# Tuning a minibinder against a Chryseolinea response regulator

The target is a response regulator receiver domain-containing protein from Chryseolinea.

Target sequence: MIKRILFIDDNAEDGRIFQQIIQESFSSIAIDFASSGSQAFALLSKTRTDVIFLELIIPGMDGIECLTKLKINRNTKKIPVVLYTASKNEMEKKLALKLGAFDIISKTSNLSIRTDKIKKILSLSDHH

Starting binder: MRSERYREFLRRLIRENLRRFADQFGPEDFDEIIEYMVDIIEDMSDEEAEFLIERFIRVLRNQ

Computed backbone of the complex, before any changes:
Amino acid sequence: MIKRILFIDDNAEDGRIFQQIIQESFSSIAIDFASSGSQAFALLSKTRTDVIFLELIIPGMDGIECLTKLKINRNTKKIPVVLYTASKNEMEKKLALKLGAFDIISKTSNLSIRTDKIKKILSLSDHH
Amino acid sequence: MRSERYREFLRRLIRENLRRFADQFGPEDFDEIIEYMVDIIEDMSDEEAEFLIERFIRVLRNQ
């Protein structure tokens, strides 16, 4: 059961849209927001996170480095990481999947498509 | 798919490049990281492998 999401993105508008999608679709999922890798790891040390949504393009943070840190750390490596990103870098996205990202959602998709993908992913992550 | 000999070459190469960071982890954890990297890199082009190795080093250096 997914009860807590960590959303790693420095874009406040994208965070607001994501929160709206979750609140309209799911009644009891908490969302933590982090605008940097350091903030994300601080939150991960304090709370039990069930799924991570990660933007690859954040000023001052390399998204592949962030994903790598999540996957090499014994305490976070089992948390599914979904890329939720505006990145058009196909090599970077391919690499993220090889690093163990669960799936990729493009922020450039229309809202209906993004919403459907988020809902499907959260339903699949609920089931082992 | 590459041979087990190639995988062993990659293990040695990656271990040599990351050796100075081994103290950040328990020995079991470091070996797991080496195997994780080998599994990812063995099917990559040289350019993709270089890109990934650079990121791993940066992650470990900044820990």
């Amino acid at each position: 059961m997914i009860k807590r999401i960590l959303f790693i993105d420095d874009n406040a508008e994208d965070g607001r849209i994501f929160q709206q999608i979750i609140q309209e679709s799911f009644s009891s999922i908490a969302i933590d927001f982090a605008s940097s890798g350091s903030q994300a790891f601080a939150l991960l040390s304090k709370t039990r996170t069930d799924v991570i949504f990660l933007e690859l393009i954040i000023p001052g943070m390399d998204g592949i480095e962030c994903l790598t840190k999540l996957k090499i750390n014994r305490n976070t490596k089992k948390i599914p990481v979904v890329l939720y990103t505006a990145s058009k870098n196909e090599m970077e996205k391919k690499l993220a999947l090889k690093l163990g990202a669960f799936d990729i959602i493009s922020k450039t998709s229309n809202l209906s498509i993004r919403t459907d993908k988020i809902k499907k992913i959260l339903s699949l992550s609920d089931h082992h | 798919m590459r041979s087990e000999r190639y995988r062993e070459f990659l293990r040695r190469l990656i271990r040599e490049n990351l050796r100075r960071f081994a103290d950040q982890f328990g020995p079991e954890d470091f070996d797991e990281i080496i195997e994780y990297m080998v599994d990812i890199i063995e099917d990559m082009s040289d350019e993709e492998a270089e890109f990934l190795i650079e990121r791993f080093i940066r992650v470990l250096r900044n820990q």

All structures and binding effects here are predicted by computer rather than measured.

## Trial 1: F51V

Binder F51, in helix 3, rests against target M91 and L95. Is binding gained or reduced with F51V?

Result: Gained, in the prediction, so F51V enters the baseline. V51 makes no lasting target contact, and binder M44 and E48 lose theirs, while Y36 reaches target K71 and R55 pairs with target E92. Removing the ring may let the binder settle differently.

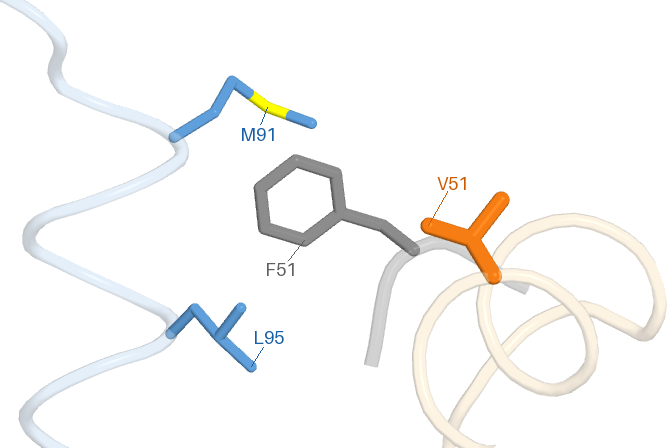
F51V beside target M91 and L95, with the old side chain gray, the new one orange and target residues blue. Throughout, dashed lines are the polar contacts of just the one model drawn; the text follows the consensus of the predictions, so the two can differ.

## Trial 2: I40Y

Binder I40, in helix 2, lies against target K98 and L99. Should we worry that I40Y might wreck binding?

Result: Yes, binding is predicted to worsen sharply. No reliable bound arrangement emerges, perhaps because tyrosine is too bulky here.

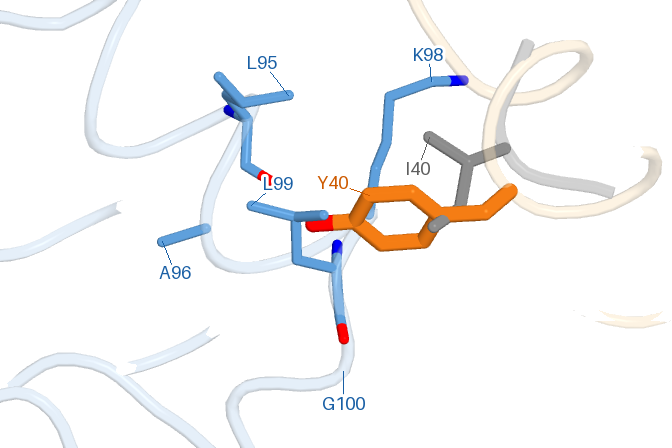
I40Y overlaid on the earlier design's pose, near target L95, K98 and L99.

## Trial 3: E32V

Binder E32, in helix 2, forms a salt bridge with target K77. How does E32V alter the interaction?

Result: The modelled interaction is diminished. Valine only grazes K77, and losing the charge pair is the likely cost.

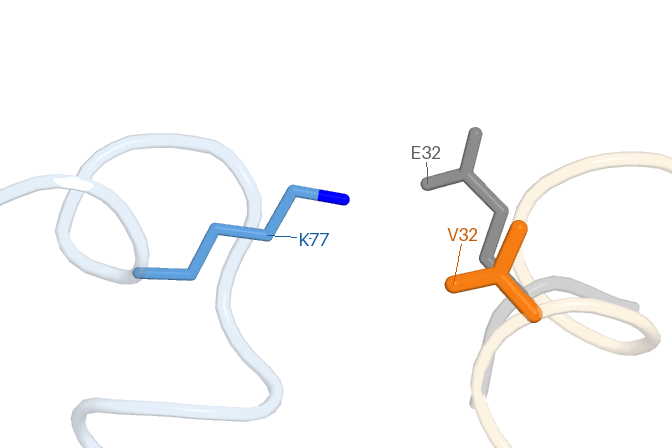
E32V and target K77.

## Trial 4: R58M

Binder R58, in helix 3, lies along target E65 and forms a salt bridge with it. In which direction does R58M push binding?

Result: Downward, by prediction. Methionine is long but neutral and hardly meets E65, suggesting that the positive charge matters.

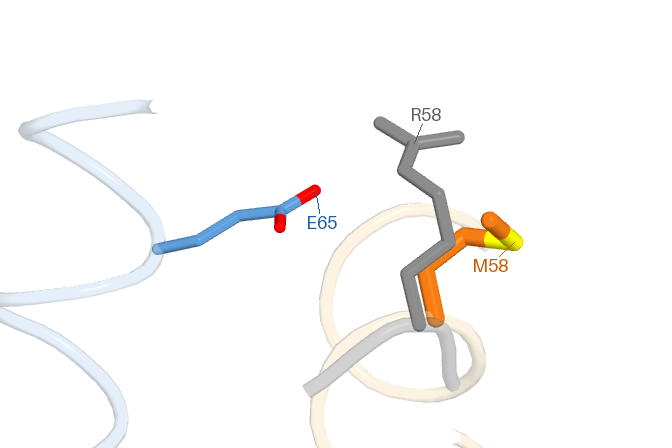
R58M and target E65.

## Trial 5: L52M

Binder L52, in helix 3, contacts target L95. Does L52M damage binding?

Result: It doesn't; predicted binding improves, and L52M joins the baseline. M52 still contacts L95. Elsewhere, binder D43 gains a salt bridge to target K98, while binder F56 loses target L99. Flexible methionine may allow a more comfortable fit.

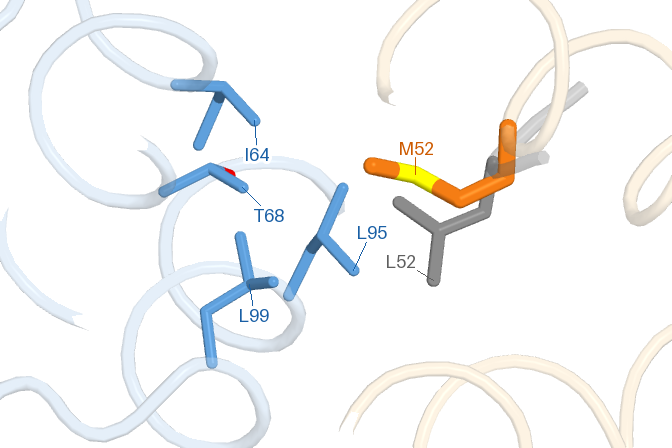
L52M among target I64, T68, L95 and L99.

## Trial 6: F56S

Binder F56, in helix 3, presses on target T68. How does F56S compare with the baseline?

Result: It is expected to underperform badly. The model cannot place the binder with confidence. Small, polar serine probably cannot replace the ring's hydrophobic surface.

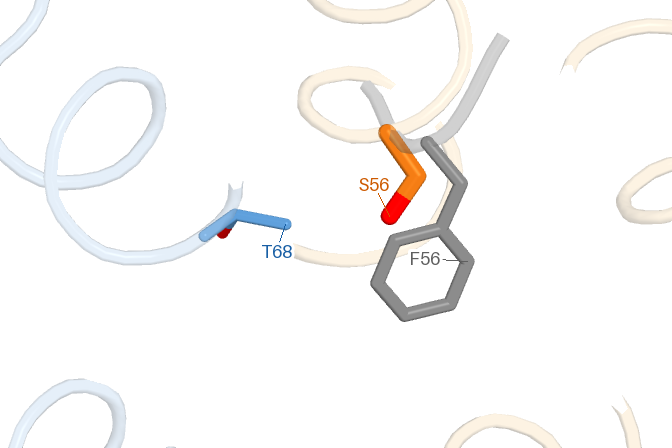
F56S and target T68.

## Trial 7: R20E, F25Y and Y36L

Binder R20 (helix 1) and F25 (a loop) have no stable target contacts. Y36, in helix 2, touches target K71, I72 and L99 and hydrogen-bonds to the L99 backbone. Is binding gained or reduced with R20E, F25Y and Y36L together?

Result: Greatly reduced, in the prediction. L36 loses the hydrogen bond and only brushes target I72, K98 and L99. E20 stays clear, Y25 grazes I72, and binder I40 picks up target L95. Losing Y36 is the natural suspect, but the substitutions are not tested separately.

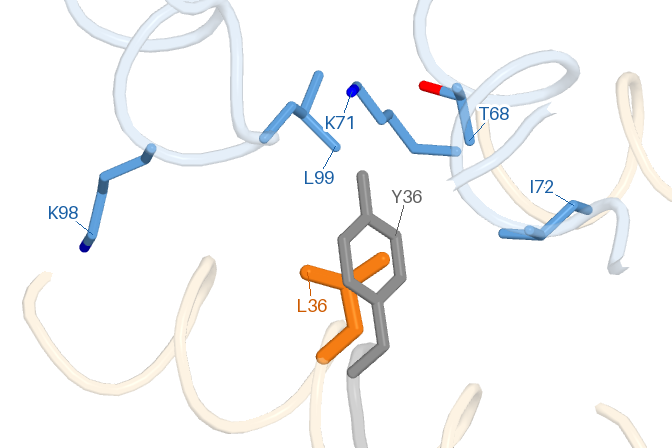
Y36L near target T68, K71, I72, K98 and L99.

## Trial 8: R2S, S3A and I40V

Binder R2 and S3, at the N-terminus, make no persistent target contact, while I40 meets target K98 and L99. Should we worry about combining R2S, S3A and I40V?

Result: No, they should enhance predicted binding, and all three join the baseline. S2 and A3 remain off the interface, and V40 keeps L99 but gives up K98. A compact side chain may suit position 40, though no single substitution can take the credit.

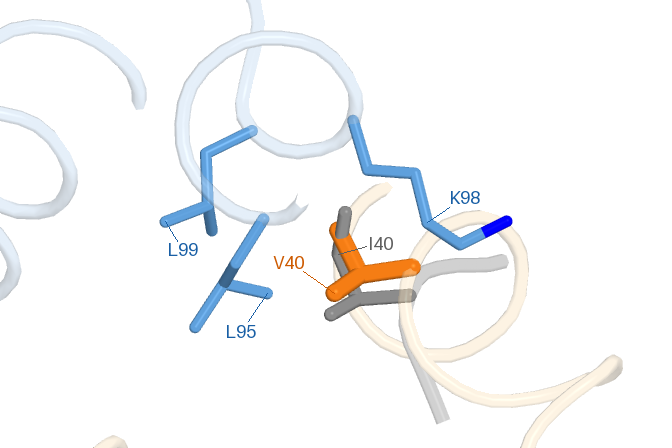
I40V beside target L95, K98 and L99.

## Trial 9: D29K, D43P and R58E

Binder D29 (helix 2), D43 (a loop) and R58 form salt bridges with target R74, K98 and E65, respectively. How do D29K, D43P and R58E together alter the interaction?

Result: The computed interaction is severely diminished, with no trustworthy placement of the binder. The charge reversals could create repulsion, and proline removes a charge while constraining the loop. Their individual shares are unknown.

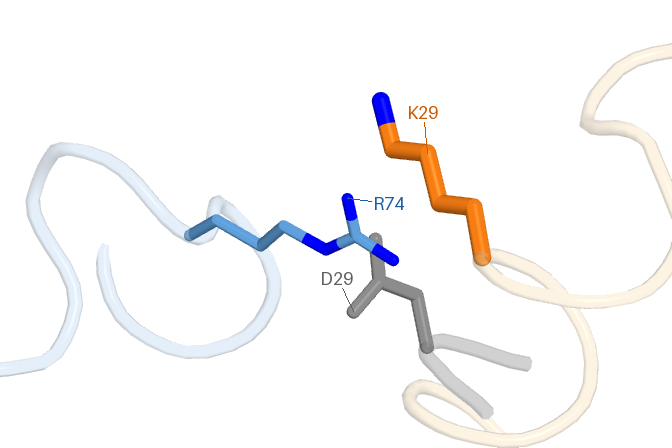
D29K and target R74.

## Trial 10: D29E

Binder D29 pairs with target R74. In which direction does D29E push binding?

Result: Nowhere much; predicted binding stays put, and the baseline keeps D29. E29 rests against R74 without the salt bridge, while binder R55 gains one with target E65. Retaining the negative charge may be enough.

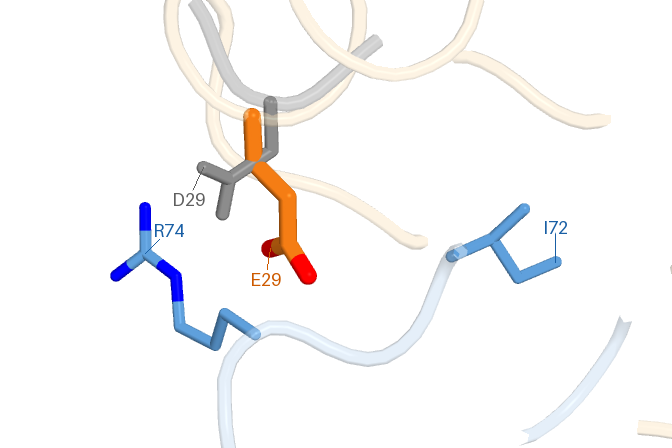
D29E near target I72 and R74.

## Trial 11: D39Q

Binder D39, in helix 2, only skims target K98. Does D39Q damage binding?

Result: It doesn't; modelled binding is about stable, and D39 stays. Glutamine skims K98 too, so this position probably contributes little.

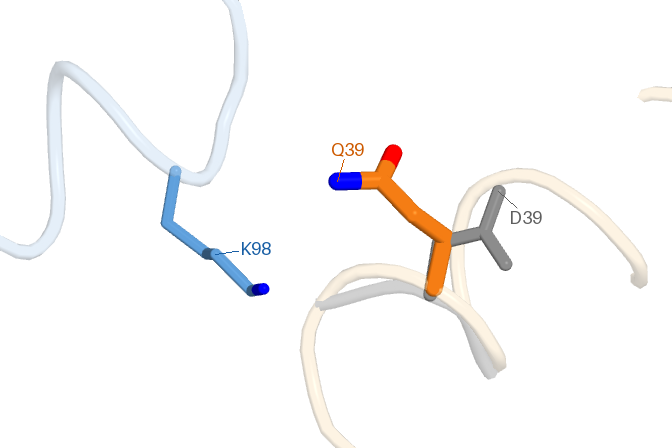
D39Q and target K98.

## Trial 12: F56T

Binder F56 sits against target T68. How does F56T compare with the baseline?

Result: It is predicted to fall far short. T56 scarcely reaches T68, although binder M52 gains target L99 and binder L60 gains target I72. As with serine, a small polar residue seems a poor stand-in for the ring.

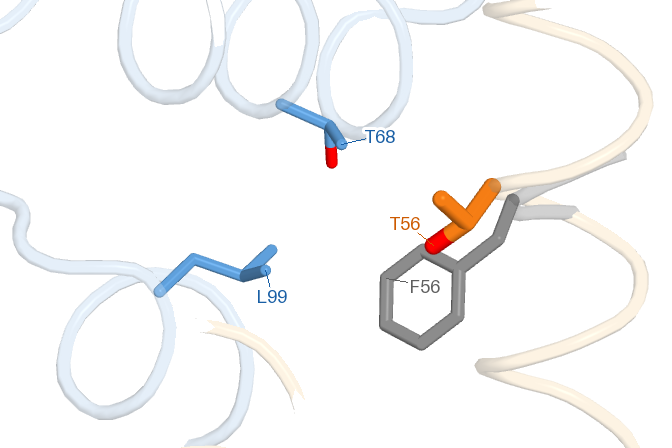
F56T near target T68 and L99.

## Trial 13: V59A

Binder V59, in helix 3, nestles against target E65, T68 and K69. Is binding gained or reduced with V59A?

Result: Reduced, according to the model. Alanine keeps only T68. Binder L60 reaches target I72, and binder V40 and N62 gain backbone hydrogen bonds with target K98 and K69, respectively. These apparently cannot make up for valine's lost packing.

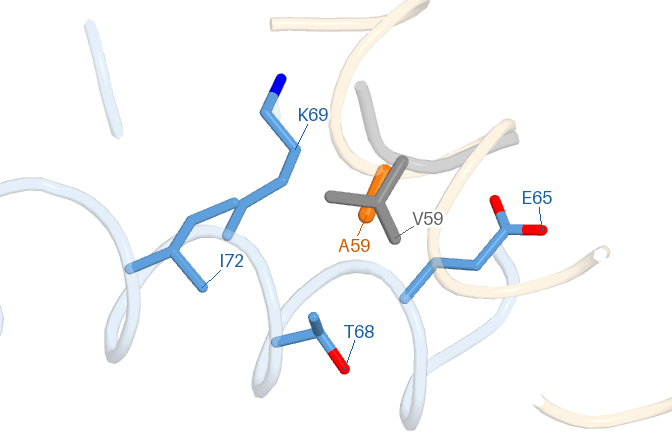
V59A among target E65, T68, K69 and I72.

## Trial 14: I33V

Binder I33, in helix 2, leans on target I72. Should we worry that I33V might spoil binding?

Result: No, it seems to leave predicted binding alone, and the baseline retains I33. Valine still reaches I72, so the extra carbon looks dispensable.

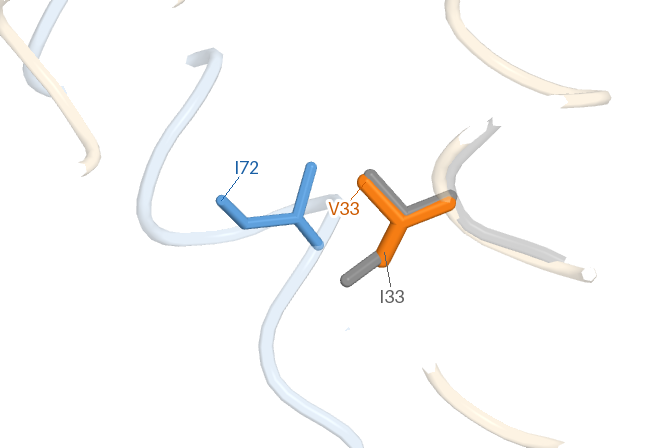
I33V and target I72.

## Trial 15: D29R

Binder D29 makes its salt bridge with target R74. How does D29R alter the interaction?

Result: The predicted interaction is diminished. R29 lies against R74, bringing positive charges together. Binder E32 now pairs with R74, but binder I33 loses target I72. Repulsion is a plausible cause, consistent with glutamate being tolerated and the D29K combination faring poorly.

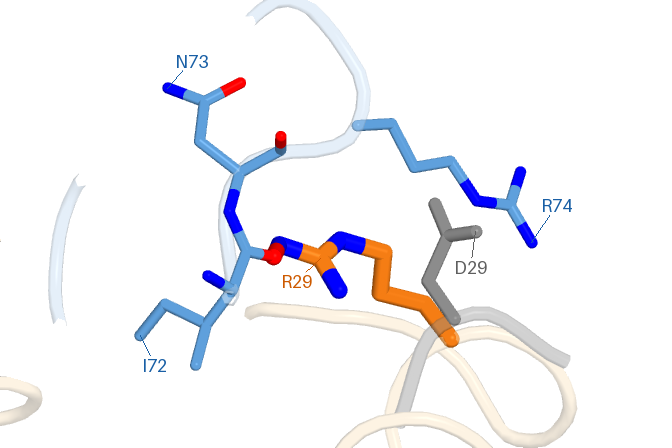
D29R near target I72, N73 and R74.

## Trial 16: D23G

Binder D23, in helix 1, has no regular contact with the target. In which direction does D23G push binding?

Result: Nowhere; computed binding is about the same, and D23 stays. Glycine makes no lasting contact either, which likely explains the indifference.

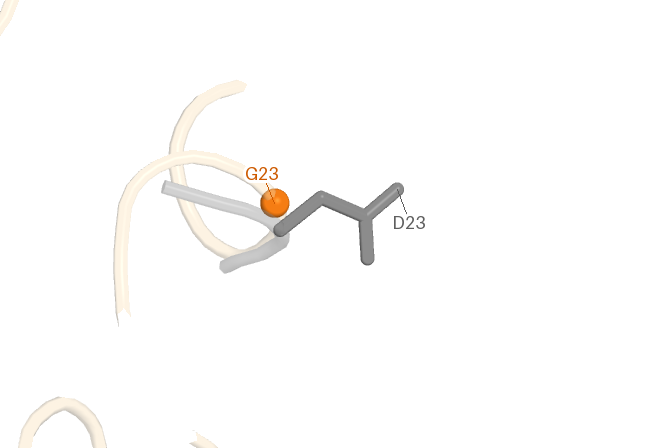
D23G, with no target residue close enough to draw.

## The final design

The best design comes from trial 8 and carries R2S, S3A, I40V, F51V and L52M. It is predicted to bind far better than the starting binder, with a confidently modelled interface.

Final binder: MSAERYREFLRRLIRENLRRFADQFGPEDFDEIIEYMVDVIEDMSDEEAEVMIERFIRVLRNQ

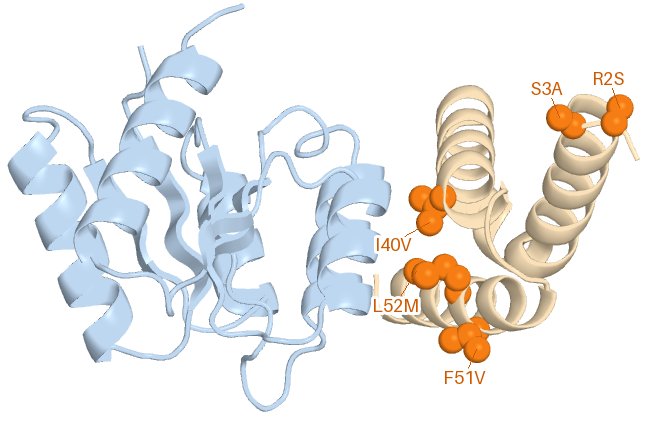
The final complex, with the target pale blue, the binder pale orange and the substituted side chains as orange spheres.

## What this target wants

The predictions favor a hydrophobic core supplied by binder helices 2 and 3. They favor keeping F56 against target T68, V59 against target E65, T68 and K69, and probably Y36, which spans target K71, I72 and L99 and adds a hydrogen bond. Methionine is preferred over leucine at 52, beside target L95, and valine over phenylalanine at 51. Compact aliphatic residues suit binder positions 33 and 40, facing target I72 and L99.

Around that core, they favor complementary charges: acidic binder residues at 29 and 32 for target R74 and K77, and arginine at 58 for target E65. Binder D43 and R55 also pair with target K98 and D62, though neither is tested alone.

The computed outcomes argue against small polar residues at binder position 56, alanine at 59, tyrosine at 40, a positive charge at 29, and neutralizing 32 or 58.